# Fitting a nanobody to the helices of an ANR family regulator

A helical surface that mixes hydrocarbon and aromatic side chains with charged ones poses a double problem. A binder has to shield the oily groups from water without leaving a buried polar group short of a partner. The surface in this case belonged to an ANR family transcriptional regulator from Enterobacterales, and the binder was a 126-residue nanobody.

Target sequence: MNMLNRYSRNGQILRYQRAASLAIRFEINEQWIEANETWNYAARIAPQSRWQMFSRERAQKCKHRYKR

Starting nanobody: EVQLVESGGGLVQPGGSLRLSCAASGRTDDIIFMAWFRQAPGQEREFVAGIFWSDGSTLYADSVRGRFTNSRDNSKNTLYLQMNSLRAEDTAVYYCAAFSLSSGSGSDDFDLFAYWGQGTLVTVSS

The predicted pose of the binder on its target:
């Protein structure tokens, strides 16, 4: 029995989408610490390398915003 | 690539209404968030309203909450902004923007949104 059955490709995409959307909400509200943390989480769960790289780039951009 | 085309701008009196449209075409399958921004002369571009494509949830800037409504038509990949109770300070060029999961930002300007329309002018004047 594959205990990861509910982590199918569609489930991975949906989890990423939720993380990315939450991070976007934090960015729009200028909650840069929360946005950075959420983008880092999105990067850890991203189902594709391109999405992981995008999320890391977003996280870094958010991190630079709260040091200003 | 994603192309965004805005329409619906125009001249309107204070208290009036307009409905803006943004038609998305191209590789739209991975768009997860679309938004309206606006820029008045001499001002920075500011967020107005956005909608998450996956669950339809909406975000509004405080200055437009209760007056503007974001909505979508998934069958036409079209984002709408219904603007009611318009005020002179709503005068701006309104831009549509899209966030796509399958495309990087693609831009050196570090904006979250890789895709922008050319804008549509809204003028609120008596």
């Amino acid at each position: 029995m594959n205990m990861l059955n509910r982590y199918s490709r569609n489930g991975q995409i949906l989890r990423y989408q939720r993380a990315a959307s939450l991070a976007i909400r934090f960015e729009i509200n200028e909650q840069w610490i929360e946005a950075n943390e959420t983008w880092n989480y999105a990067a850890r769960i991203a189902p594709q390398s391109r999405w992981q790289m995008f999320s890391r780039e977003r996280a870094q951009k958010c991190k630079h915003r709260y040091k200003r | 690539e994603v192309q965004l085309v805005e329409s619906g701008g125009g001249l309107v009196q204070p208290g009036g209404s307009l409905r803006l449209s943004c038609a998305a075409s191209g590789r739209t399958d991975d768009i997860i968030f679309m938004a309206w921004f606006r820029q008045a002369p001499g001002q920075e571009r500011e967020f107005v309203a956005g909608i998450f494509w996956s669950d339809g949830s909406t975000l509004y800037a405080d200055s437009v909450r209760g007056r503007f409504t974001n909505s979508r038509d998934n069958s036409k990949n079209t984002l709408y902004l219904q603007m009611n109770s318009l005020r002179a300070e709503d005068t701006a060029v309104y831009y549509c923007a899209a966030f796509s999961l399958s495309s990087g930002s693609g831009s050196d300007d570090f904006d979250l949104f890789a895709y922008w329309g050319q804008g549509t002018l809204v003028t609120v004047s008596s």

All structures and binding outcomes described here were computed, and none was measured. Residues are numbered sequentially along each chain, not by an antibody convention. Each round made one substitution in the best design so far and was judged against that design.

## The CDR1 and CDR2 loops

Round 1 made F52Y in CDR2. The starting nanobody had no reliable pose on the target, so the contacts of its F52 were unknown. With this substitution, the binder ended up with worse predicted binding. The variant also lacked a dependable pose, leaving the cost of the added hydroxyl unexplained, and F52 stayed.

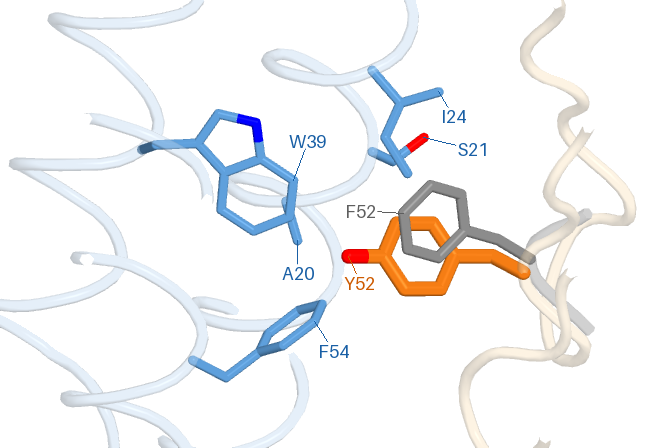
F52Y near target A20, S21, I24, W39 and F54, with the old binder laid onto the new pose; in the close-ups, the old side chain is gray, the new one orange and the target's residues blue. These views use one predicted model apiece and draw its polar contacts as dashes; some don't hold up in repeat predictions, and the text doesn't count them.

Round 2 lengthened an acidic side chain in CDR1 with D30E, again at a position without known partners. When introduced into this binder, the substitution had essentially no effect on predicted binding. The pose remained uncertain, and the aspartate was retained.

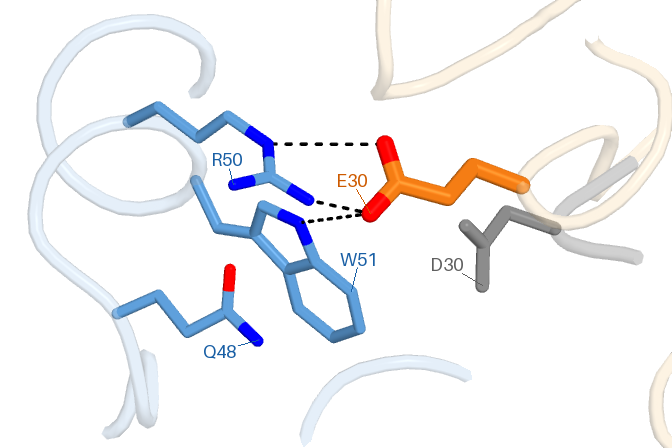
D30E with target Q48, R50 and W51.

Round 3 tried F33P, exchanging a CDR1 aromatic ring of unknown placement for proline. This gave a predicted affinity that was roughly conserved. With neither version convincingly docked, the tie said little about the value of the ring, and F33 remained.

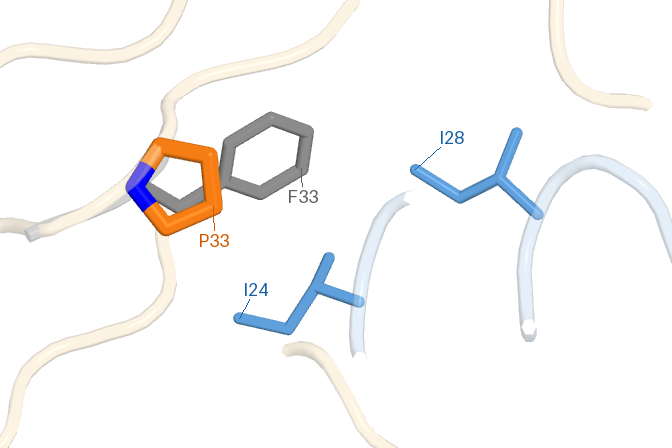
F33P beside target I24 and I28.

Round 4 moved a side-chain branch in CDR2 with L59I, where the leucine had no assignable contacts. Under this substitution, the modelled interface became neither stronger nor weaker. I59 did settle against target R25 and I28, a reasonable setting for a hydrocarbon group, but it brought no advantage and was not adopted.

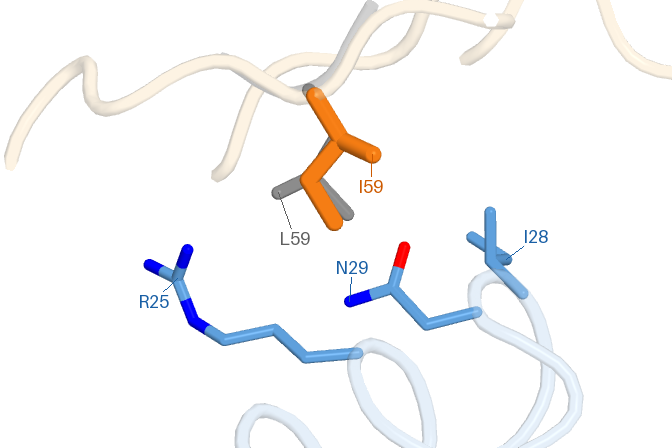
L59I with target R25, I28 and N29.

Round 5 returned to the still unplaced F52 with F52M. The variant was predicted to bind no differently. Its pose was unresolved too, though the result suggested that a flexible nonpolar chain could stand in for the ring. The phenylalanine stayed.

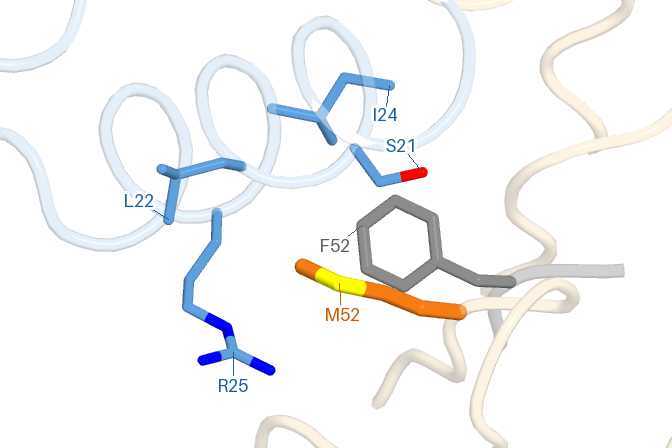
F52M near target S21, L22, I24 and R25.

Round 6 added a methyl group in CDR2 through S57T, at a serine whose partners were undetermined. Once it was introduced, computed binding stayed about the same. Both residues offer a hydroxyl, which might account for the tie, but no trustworthy pose emerged to test the idea. S57 was kept.

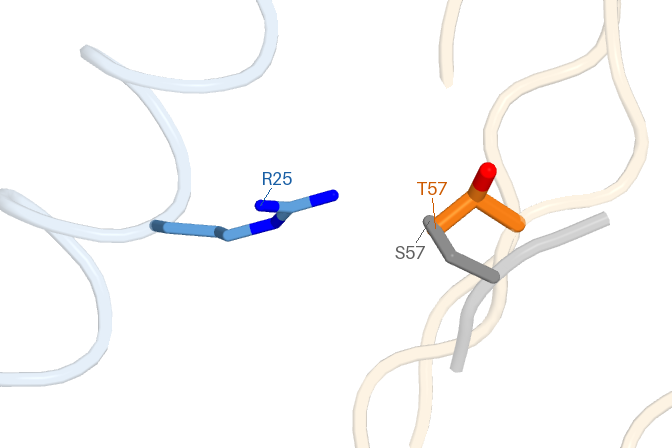
S57T next to target R25.

## The CDR3 loop

Round 7 placed a charge in CDR3 with L101D, replacing a leucine whose contacts could not be read. The binder ended up binding worse in the prediction, and the substitution was dropped. No firm pose was available, but the loss of nonpolar surface was a plausible cause.

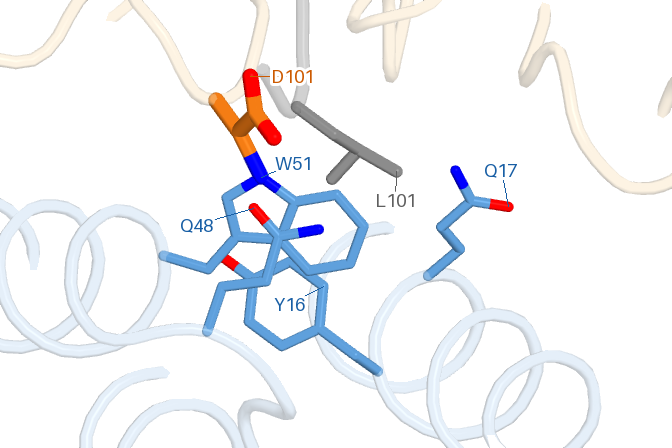
L101D among target Y16, Q17, Q48 and W51.

Round 8 made D111Y at another CDR3 residue with no established partner. The substitution had no appreciable effect on modelled binding, and the docking stayed ambiguous. Indifference to so great a chemical change hinted that this position mattered little in this design. D111 remained.

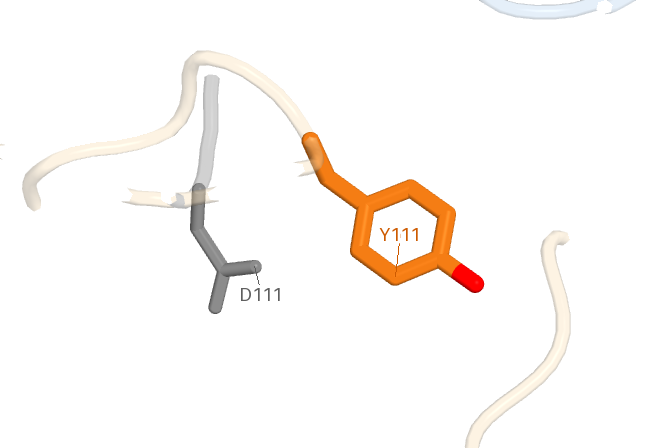
D111Y with the old binder laid onto the new pose and no target residue close enough to draw.

Round 9 revisited the unplaced L101 with L101Q, a polar but neutral replacement. Predicted affinity was compromised, again without a reliable pose. Since both an acid and an amide had fared worse, the likelier explanation was a need for hydrophobic character, not just an aversion to charge. The leucine stayed.

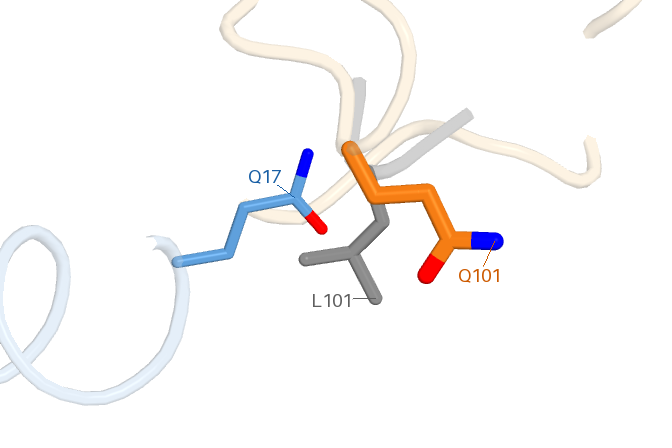
L101Q near target Q17, with the old binder laid onto the new pose.

Round 10 introduced F110Q, removing a CDR3 ring that had no defined contacts. The modelled interface became stronger, and this variant became the best design so far. Q110 made no persistent contact with the target, so direct interactions did not explain the gain. Losing the ring may have let the loop adopt a more suitable shape.

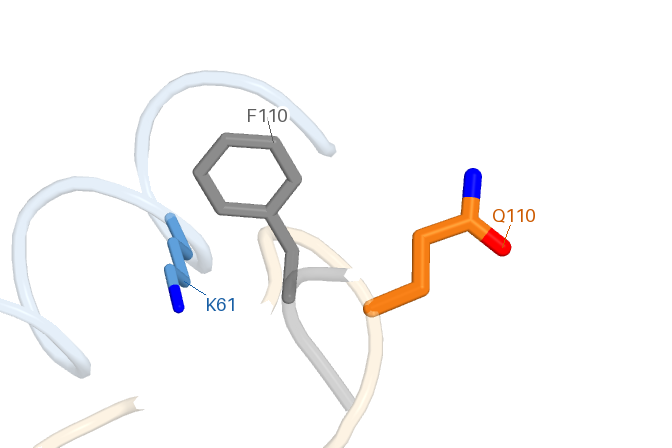
F110Q with target K61.

## Position 52 and the CDR3 face

Round 11 repeated F52Y in the design carrying Q110, where F52 could be seen resting against target S21, I24 and R25. The variant was predicted to bind worse and was set aside. It no longer had a dependable pose. Tyrosine had now lost in two backgrounds, perhaps because a hydroxyl on the end of a rigid ring reached too far for the available space.

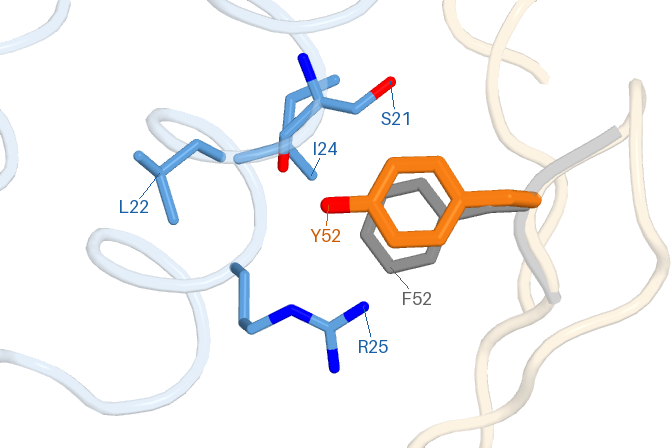
F52Y near target S21, L22, I24 and R25, with the variant laid onto the earlier design's pose.

Round 12 made S103F at a CDR3 serine that had no lasting contact with the target. Predicted binding improved greatly, and the substitution joined Q110 in the best design so far. The new ring packed against target W51 and F54. Aromatic side chains offer broad nonpolar faces, and phenylalanine probably covered surface that serine was too small and polar to use.

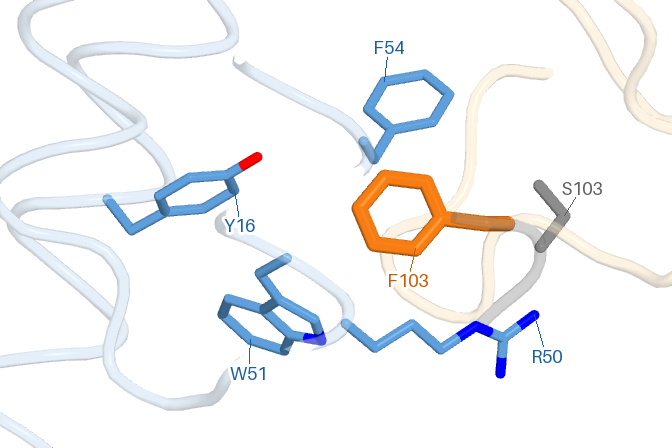
S103F with target Y16, R50, W51 and F54.

Round 13 enlarged another CDR3 side chain with L112F. The leucine had lain against target I24, E27 and R58. The binder ended up with far worse predicted binding, so L112 was retained. F112 only grazed target F54, and the binder's F103 lost its own packing against that residue. The bulkier, flatter group apparently did not fit the leucine's niche and disturbed the rest of the loop.

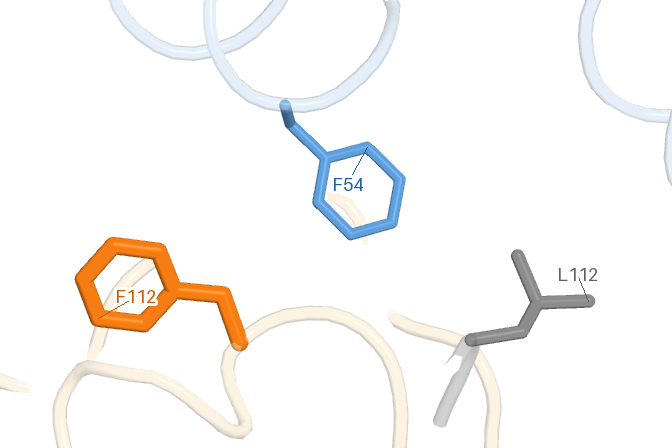
L112F near target F54, with the old binder laid onto the new pose.

Round 14 tested G104A at a CDR3 glycine that held no steady contact. The substitution left computed binding essentially unchanged. The alanine just brushed target R50, which suggested that there was room for a methyl group but little for it to bury. G104 stayed.

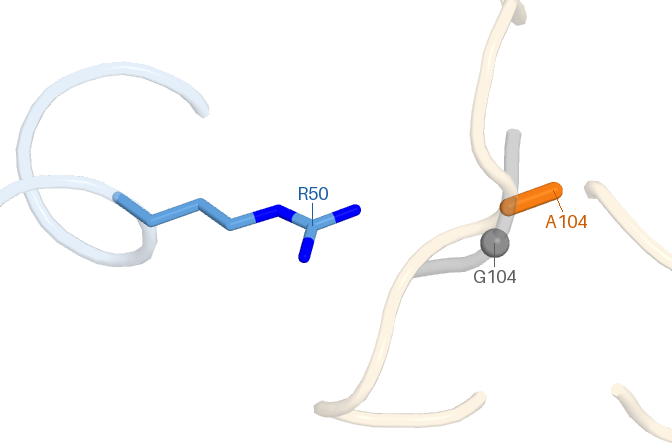
G104A beside target R50.

## Around the target's I24 and its aromatic patch

Round 15 added a hydroxyl in CDR1 with F33Y, where the phenylalanine packed on target I24 and I28. Predicted affinity was severely compromised, and the substitution was rejected. Y33 touched the same residues, so the contacts alone did not explain the loss. The hydroxyl may have been crowded or stripped of water beside side chains that cannot hydrogen-bond. Proline, tolerated earlier, carried no such group, although it had been tested in a design without a settled pose.

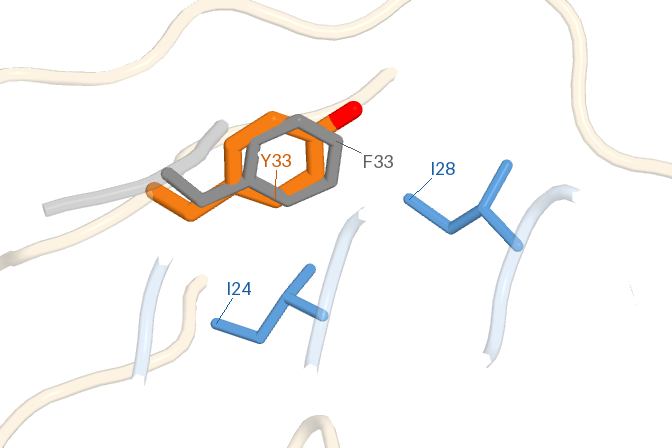
F33Y against target I24 and I28.

Round 16 made F52D, replacing the ring that lay on target S21, I24 and R25 with a short acid. The modelled interface became stronger, and D52 was carried forward with Q110 and F103. The aspartate formed a hydrogen bond to target S21, while the binder's F33 gained packing against target R25. A short side chain probably both reached the serine and made room for its neighbour. Methionine and tyrosine, being longer, would not have offered that combination.

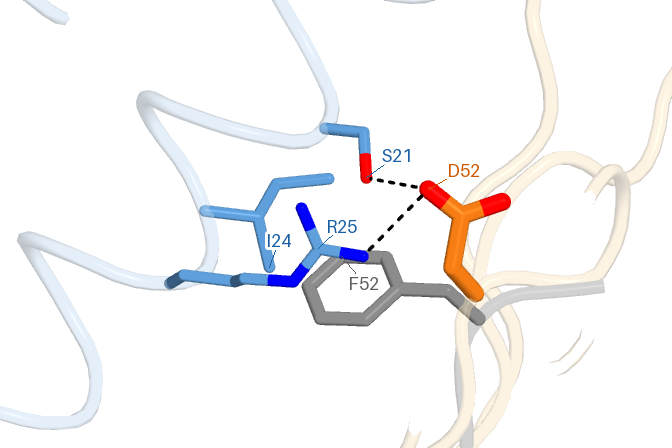
F52D with target S21, I24 and R25.

Round 17 tried F103T. By then the binder's F103 was in contact with target Y16, R50, W51 and F54. The variant was predicted to bind worse, and F103 was kept. Like the original serine, threonine held no stable contact, supporting the inference that this patch called for a large nonpolar face.

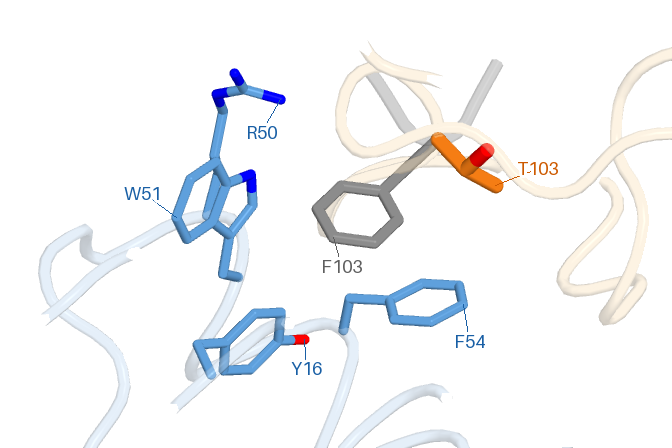
F103T with target Y16, R50, W51 and F54.

Round 18 extended a CDR2 acid with D55E, where the aspartate had no consistent partner. Predicted binding stayed about the same. E55 nevertheless formed a salt bridge with target R18, and the binder's D109 gained one with target K61. Exposed ion pairs often recover little more than the cost of displacing water, which may explain the tie. The substitution was not adopted.

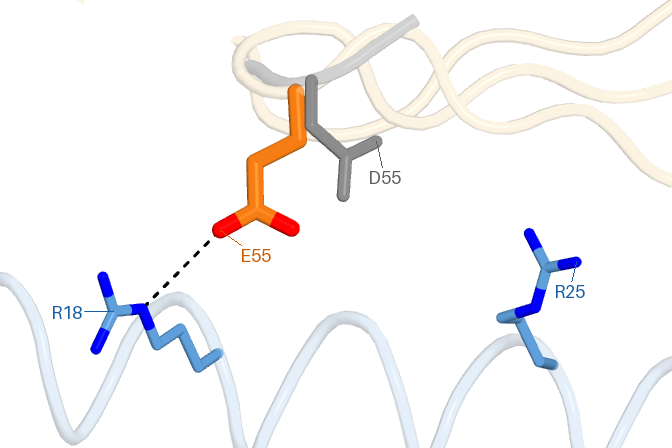
D55E with target R18 and R25.

## What the target asks of a binder

The best design overall carried F52D, S103F and F110Q. It was predicted to bind far better than the starting nanobody, and its interface was modelled with confidence.

Final nanobody: EVQLVESGGGLVQPGGSLRLSCAASGRTDDIIFMAWFRQAPGQEREFVAGIDWSDGSTLYADSVRGRFTNSRDNSKNTLYLQMNSLRAEDTAVYYCAAFSLSFGSGSDDQDLFAYWGQGTLVTVSS

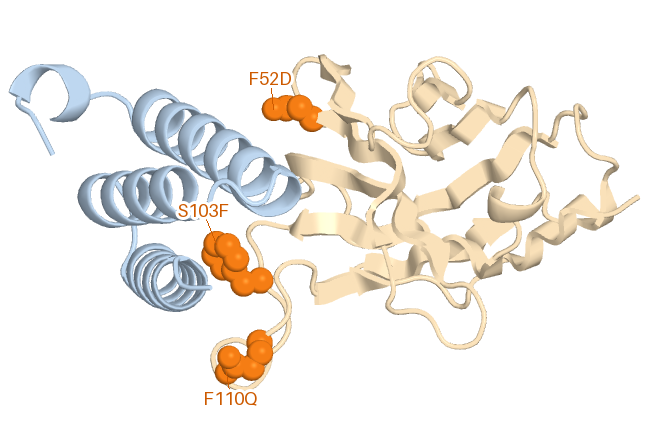
The whole final complex, with the target pale blue, the binder pale orange and the side chains that differ from the start as orange spheres.

The predictions favored nonpolar cover for two neighbouring target patches. Around target I24 and I28 lay the binder's F33, L59, L112 and framework F47. The target's aromatic group of Y16, W51 and F54 was covered by binder L101 and F103, with F99 spanning target I24, W39 and F54. Binder I32 added packing on target Q17. Among these positions, the comparisons supported phenylalanine at 33 and 103 and leucine at 101 and 112, while the others were little tested or untested.

Polar contacts bordered this core. A short acid was favored at binder position 52, facing target S21, and binder S57 hydrogen-bonded to target R25. Backbone hydrogen bonds linked binder S102 and G104 to target R50, and binder Q110 to target R58. Glutamine was preferred to phenylalanine at 110, though for no clear side-chain reason.

The predictions argued against tyrosine at binder positions 33 and 52, polar replacements at 101, small polar residues at 103 and phenylalanine at 112. Extra salt bridges brought no evident gain. The favored binder combined closely fitted nonpolar side chains over the target's isoleucines and aromatic rings with short polar groups where a partner was within reach.